Minibinder mutants against divergent protein kinase domain 2A

The target is divergent protein kinase domain 2A isoform X2 from Amniota, or possibly one domain of it.

Target sequence: MKGISVFCDQSFPSDEGWPFAKYLGACGRMVAVNYVGEELWSYFNAPWEKRVDLAWQLMEIAEQLTNNDFEFALYLLDVSFDNFAVGPRDGKVIIVDAENVLVADKRLIRQNKPENWDVWYESKFDDCDKEACLSFSKEILCARATVDHNYYAVCQNLLSRHATWRGTSGGLLHDPPSEIAKDGRLEALLDECANPKKRYGRFQAAKELREYLAQLSNNVR

Starting binder: MLIVIVAEGNLLRIFIFDGDQQALVEMVARPPADPDPDEPLARDVHYRIRNRYGDTLDGVFRVRSPDEVESAIDEAIERALRFLRENAR

Computed backbone of the complex, before any changes:
Amino acid sequence: MKGISVFCDQSFPSDEGWPFAKYLGACGRMVAVNYVGEELWSYFNAPWEKRVDLAWQLMEIAEQLTNNDFEFALYLLDVSFDNFAVGPRDGKVIIVDAENVLVADKRLIRQNKPENWDVWYESKFDDCDKEACLSFSKEILCARATVDHNYYAVCQNLLSRHATWRGTSGGLLHDPPSEIAKDGRLEALLDECANPKKRYGRFQAAKELREYLAQLSNNVR
Amino acid sequence: MLIVIVAEGNLLRIFIFDGDQQALVEMVARPPADPDPDEPLARDVHYRIRNRYGDTLDGVFRVRSPDEVESAIDEAIERALRFLRENAR
Repeated sequence: MKGISVFCDQSFPSDEGWPFAKYLGACGRMVAVNYVGEELWSYFNAPWEKRVDLAWQLMEIAEQLTNNDFEFALYLLDVSFDNFAVGPRDGKVIIVDAENVLVADKRLIRQNKPENWDVWYESKFDDCDKEACLSFSKEILCARATVDHNYYAVCQNLLSRHATWRGTSGGLLHDPPSEIAKDGRLEALLDECANPKKRYGRFQAAKELREYLAQLSNNVR
Repeated sequence: MLIVIVAEGNLLRIFIFDGDQQALVEMVARPPADPDPDEPLARDVHYRIRNRYGDTLDGVFRVRSPDEVESAIDEAIERALRFLRENAR
């Protein structure tokens, strides 16, 4: 198992003890000790209801990594269908084989107040030719308390029509049933989450998309 | 459940997200207070587990060498999951 953790603050005294990063190959591990499942890509053509459930879980992961009670943001710097798996018994999405997680201590950011710390950051849509490419600045991710990166990464590379993987265009929510597609709401939320037209629109679109997917997946919420 | 393991120098953080439950383990490996010359690579692993409600659990265990880092992580996760069960609200 492999992965690389990137830290915004590297002032820890590594010479006084046993550095865990050295023994983990200078990387953090995203793989849970109980990992068993098929890669997310194997569900690309699953029934619509399953794909909706998985998409909802991916948006929940983005929310939990961005906003949690420990006030750390865990930004996924490498997001593709290879980085997720689905548990065979519980149907839960887990993060696997992730190479890079950037850890931002939001309490420290608020305390130190680096330049623009309280200015919300919008990730830029990236229509590059490379599959699963992401546009980001580690400096900005480390310095701002409010950043839409995880929603950008999931929406652009996994859910929206802009996703491309293994030569196939389209995200997990491709070809929705006609009754879902006809009012255009899903398409509009996906487009705004991937490539917002409104200032700071991705934050609201991600919230609405997460709520909408929850409604569709089991009428629970 | 989601487990994210990240390391920063001598500090290891383990984030656990399981439904409404959240846990953070922070642990540091330090030279033993009374070194054993027969185990020169031994370290004391000091840890703190927190949940979302502010409950904490502190502890320490010893590892004999760097080869035991994965088992130390497994032990910390097991203790954190037990801590979450015991303090669920």

All structures and binding effects here are computed, and none are measured.

The first mutant changes two binder strand residues, E8->R/R43->I. E8 rests on target F7 and F12, and R43 on target W18. Predicted binding is comparable to that of the parent (the best design so far), which is kept. R8 retains both partners and I43 adds target P19, but binder A29 loses its backbone hydrogen bond to target W18, so gains and losses may cancel.

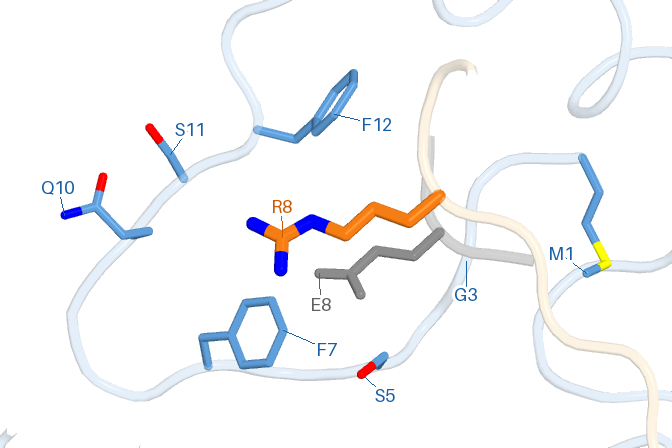
Binder E8->R near target F7 and F12, with the old side chain gray, the new one orange and target residues blue. The close-ups each come from a single predicted structure, whose polar contacts are dashed; the text follows the consensus of the predictions, so the two can differ.

F15->I/R52->E replaces a strand ring lying on target F72 and L74, and a loop arginine salt-bridged to target D69. The mutant is predicted to bind far less strongly and is dropped. No reliable bound structure emerges, though a lost ring and an acid facing target D69 are both plausible causes.

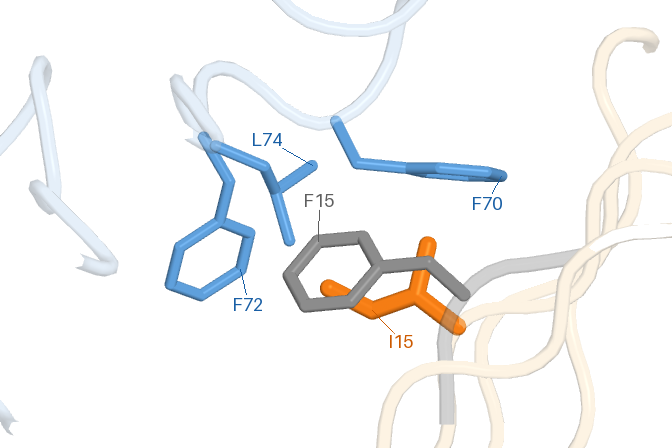
Binder F15->I with target F70, F72 and L74.

In L24->Y/V69->E, strand residue L24 touches target F70 and F72, and helix residue V69 touches target W18, F20 and Y23. The modelled complex is less stable, and the parent stays. Y24 keeps its partners, while E69 trades target W18 for K22. A charge among aromatic rings may cost more than the nearby lysine repays.

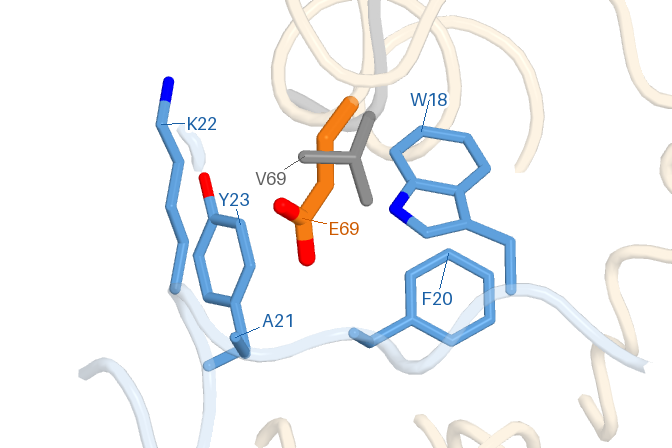
Binder V69->E with target W18, F20, K22 and Y23.

E8->V/R13->W alters strand residues lying on target F7 and F12 (E8) and F72 (R13). This mutant is probably the weaker binder and is set aside. V8 keeps its contacts and W13 adds target F7, but binder A29 loses its hydrogen bond to target W18 and binder R50 leaves target F70. The bulky indole may disturb the fit.

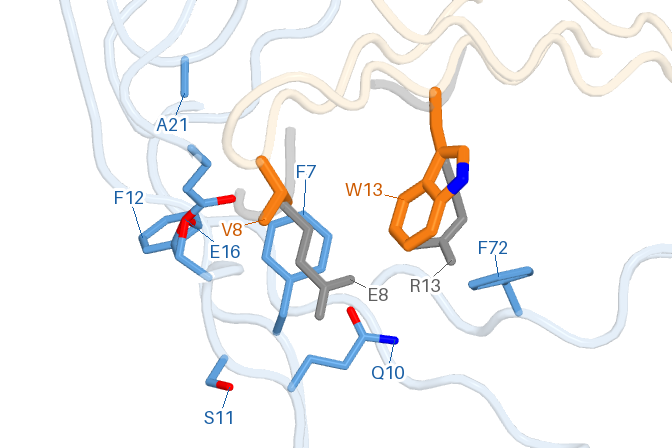
Binder E8->V/R13->W with target F7, F12 and F72.

L2->N/R43->W changes L2, on the first strand against target L65 and I95, and R43, against target W18. The mutant is expected to bind better and becomes the parent. The binder shifts, with N2 touching target M30 and hydrogen-bonding to the target I95 backbone, and W43 covering target W18 and P19. Either the amide's bond or the broad ring could supply the gain.

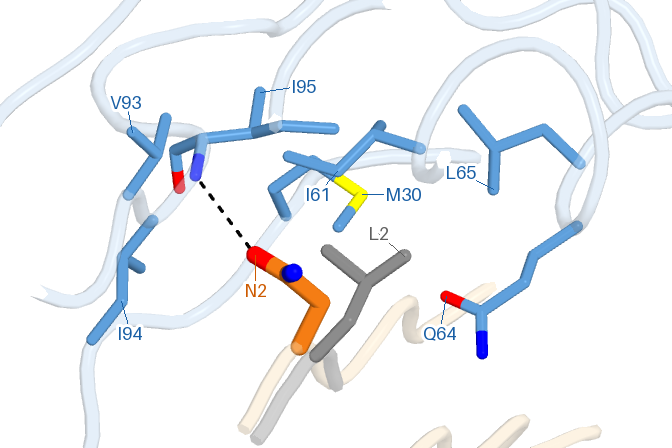
Binder L2->N with target M30, L65 and I95.

In G19->Q/A29->W/R52->Y, loop residue G19 makes a backbone hydrogen bond to target Q64, strand residue A29 touches target P19 and F20, and R52 pairs with target D69. Predicted binding is greatly weakened, so the parent stands. The binder moves, Q19 only grazes target Q64, W29 finds no new partner, and Y52 cannot form the salt bridge. The lost polar interactions may explain the drop.

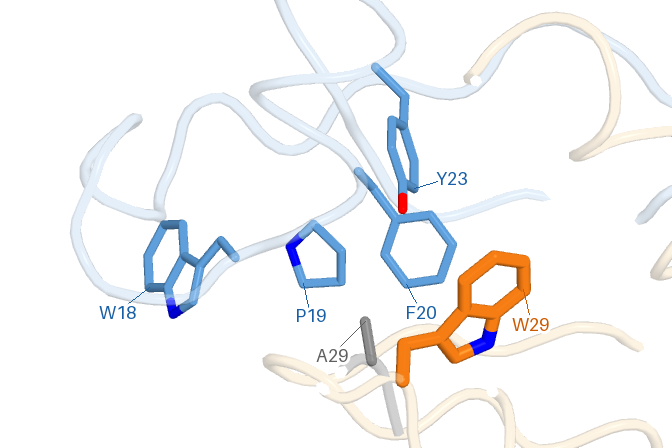
Binder A29->W with target P19 and F20.

L12->Y/F17->W/E70->P changes strand residues touching target F20 (L12) and Q64, L65 and N68 (F17), plus a helix residue hydrogen-bonded to target Y23. Binding is likely to be much poorer, and the mutant is discarded. The binder shifts, Y12 and P70 make no lasting contact, and W17 keeps only target L65. The larger rings may not fit, and proline may distort the helix.

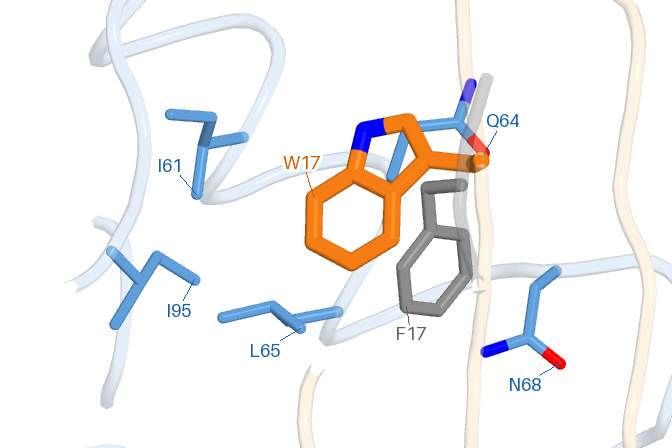
Binder F17->W with target Q64, L65 and N68.

In E8->D/L24->F, E8 lies on target F7 and F12 and hydrogen-bonds to Q10, while L24 lies on target F70 and F72. The mutant binds more strongly in the prediction and takes over as parent. D8 touches target V6 and F7, and binder L11 gains target F7 and Q10. The shorter acid may let the strands settle closer, or F24 may pair better with its unchanged aromatic partners.

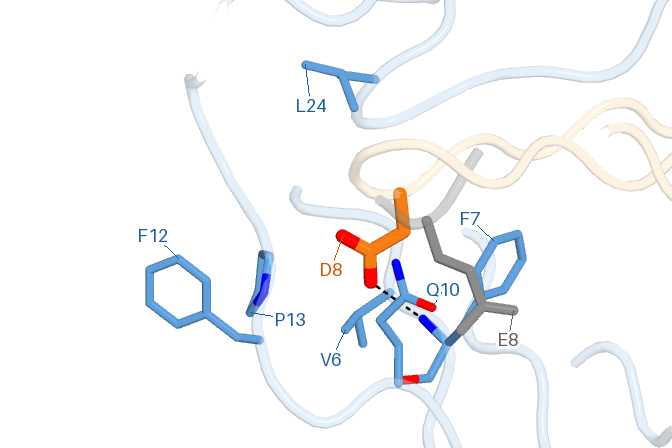
Binder E8->D with target V6, F7, Q10 and F12.

L12->A/S65->G/L84->M changes L12, which touches target F20 and Y23, and loop and helix residues with no stable target contact. The computed complex is more stable, and all three changes carry forward. A12 retains target F20, which also gains a backbone hydrogen bond with binder G9 and a contact with binder I73. Alanine may make room for this, although G65 and M84, still without contacts, could act indirectly.

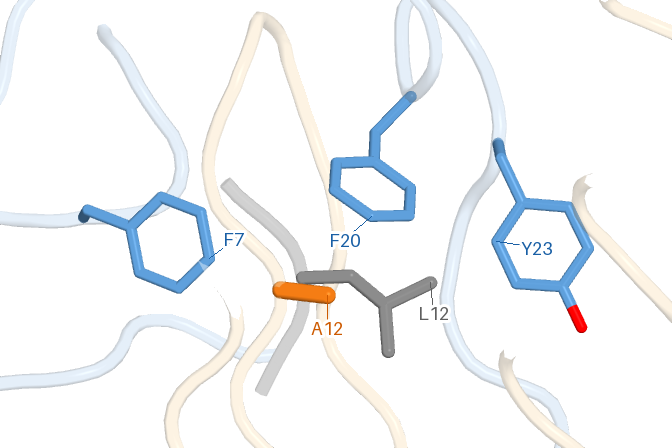
Binder L12->A with target F20 and Y23.

In A7->S/R13->N/Q22->P, all on strands, A7 touches target F20 and Y23. R13 touches target F7 and F72 and salt-bridges to D9, and Q22 touches target F70 and hydrogen-bonds to the D69 backbone. This is probably a far weaker binder than the parent, which remains. S7 gains hydrogen bonds to target A21 and Y23, but N13 keeps only target F7, and P22 only target F70. The lost polar anchors, or proline in a strand, likely outweigh the gain.

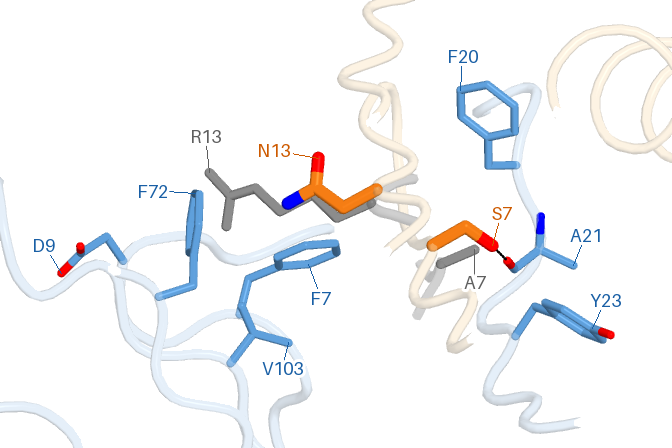
Binder A7->S/R13->N with target F7, D9, F20, A21, Y23 and F72.

G9->M/F15->L replaces the loop glycine whose backbone bonds to target F20, and the ring on target F72, L74 and V103. The mutant is expected to bind far worse and is dropped. With no trustworthy bound structure, contacts cannot explain this. The turn may need glycine, or leucine may fill the ring's place poorly.

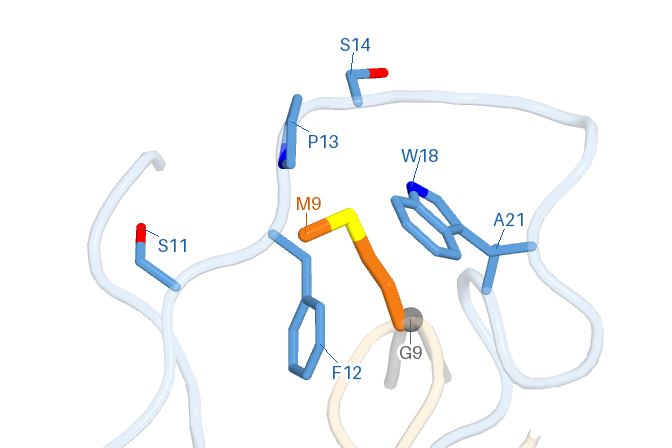
Binder G9->M, laid onto the parent's bound position, near target F12, W18 and A21.

In V4->S/F17->L, strand residue V4 touches target L74, and F17 touches target Q64, L65, N68 and L74. Predicted binding is weakened, and the parent is retained. S4 lies against target M30 instead, and L17 keeps its partners except target L74. Uncovering that hydrophobic side chain is a likely cost.

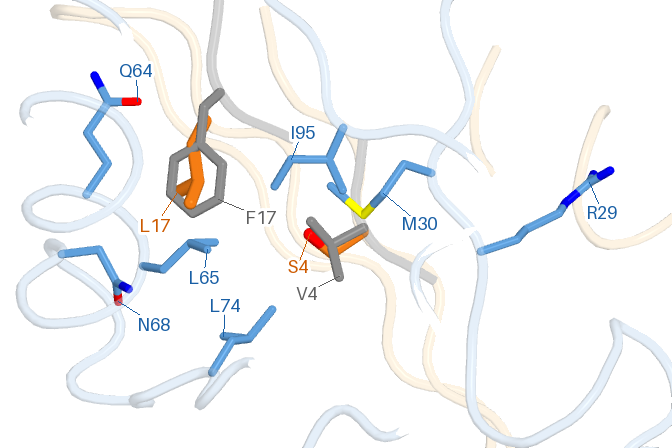
Binder V4->S/F17->L with target M30, Q64, L65, N68 and L74.

N10->F/F17->Y changes a loop residue touching target W18, and the same F17 ring. Binding is likely to be much poorer, so neither change is kept. F10 has no lasting contact, and Y17 loses target Q64 and N68. Binder R13 and Q22 also lose their bonds to target D9 and D69, suggesting a wider misfit, perhaps from the added hydroxyl or an altered turn.

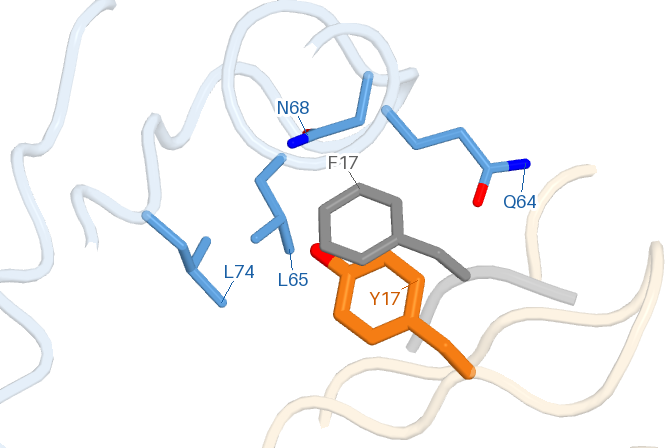
Binder F17->Y with target Q64, L65, N68 and L74.

In L11->T/R52->N/R85->E, strand residue L11 touches target F7 and Q10, R52 pairs with target D69, and helix residue R85 has no stable contact. The mutant is predicted to bind far less strongly and is set aside. The binder shifts, T11 merely brushes target F20, and N52 stays beside target D69 without a salt bridge. Less hydrophobic cover and the missing charge pair could both contribute.

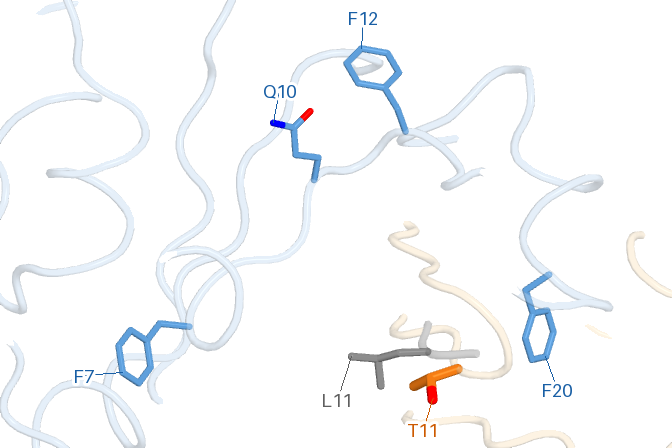
Binder L11->T with target F7, Q10 and F20.

R13->L/F15->M replaces the arginine on target F7, F72 and D9, and the ring on target F72, L74 and V103. The modelled complex is much less stable, and the parent stays. L13 touches target F7 and V103 but loses the salt bridge, M15 loses target V103, and binder N2 loses its hydrogen bonds to the target backbone. This patch seems to need more than hydrophobicity alone.

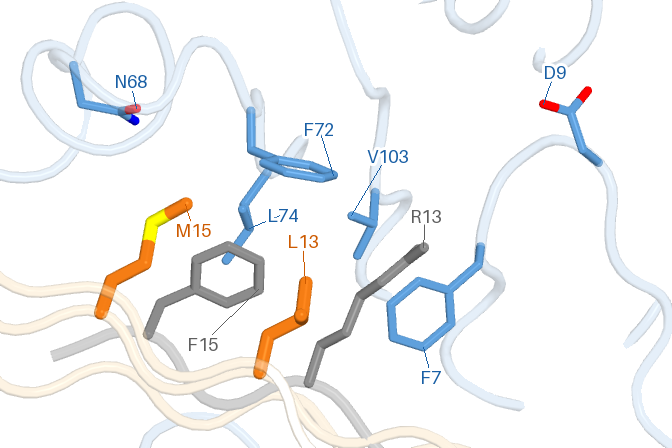
Binder R13->L/F15->M with target F7, D9, F72, L74 and V103.

The best design carries L2->N/E8->D/L12->A/L24->F/R43->W/S65->G/L84->M. It is predicted to bind far better than the start, with a confidently modelled interface.

Final binder: MNIVIVADGNLARIFIFDGDQQAFVEMVARPPADPDPDEPLAWDVHYRIRNRYGDTLDGVFRVRGPDEVESAIDEAIERALRFMRENAR

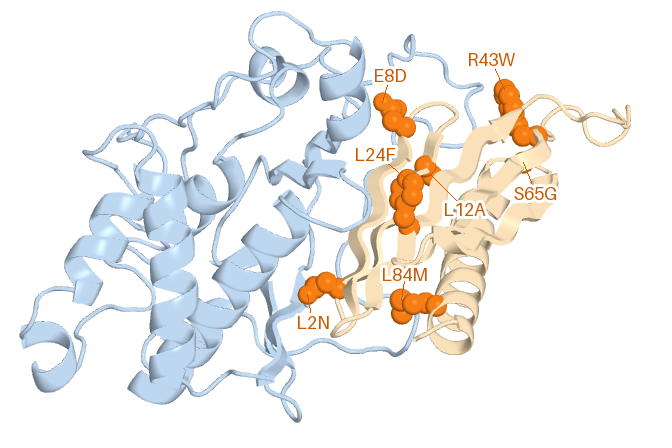
The whole final complex, with the target pale blue, the binder pale orange and changed side chains as orange spheres.

The predictions favor hydrophobic strands held by a few polar anchors, though no change was tested alone. Binder F15, F17 and F24 cover target L65, F70, F72, L74 and V103, helped by V4, while binder V6 and L11 lie on target F7. Around target P19 and F20, the favored binder set is a small A12, an aromatic W43 and nonpolar V69 and I73. Binder R13 and R52 pair with target D9 and D69, and the shorter acid D8 sits by target V6 and F7. Binder N2, G9 and Q22 bond to the target backbone at V93 and I95, F20, and D69, respectively.

The predictions argue against replacing binder F15, F17, R13 or R52, since every mutant that does so fares worse. They also suggest avoiding bulk at binder positions 9, 10 and 12, a charge at 69, and proline at 22 or 70.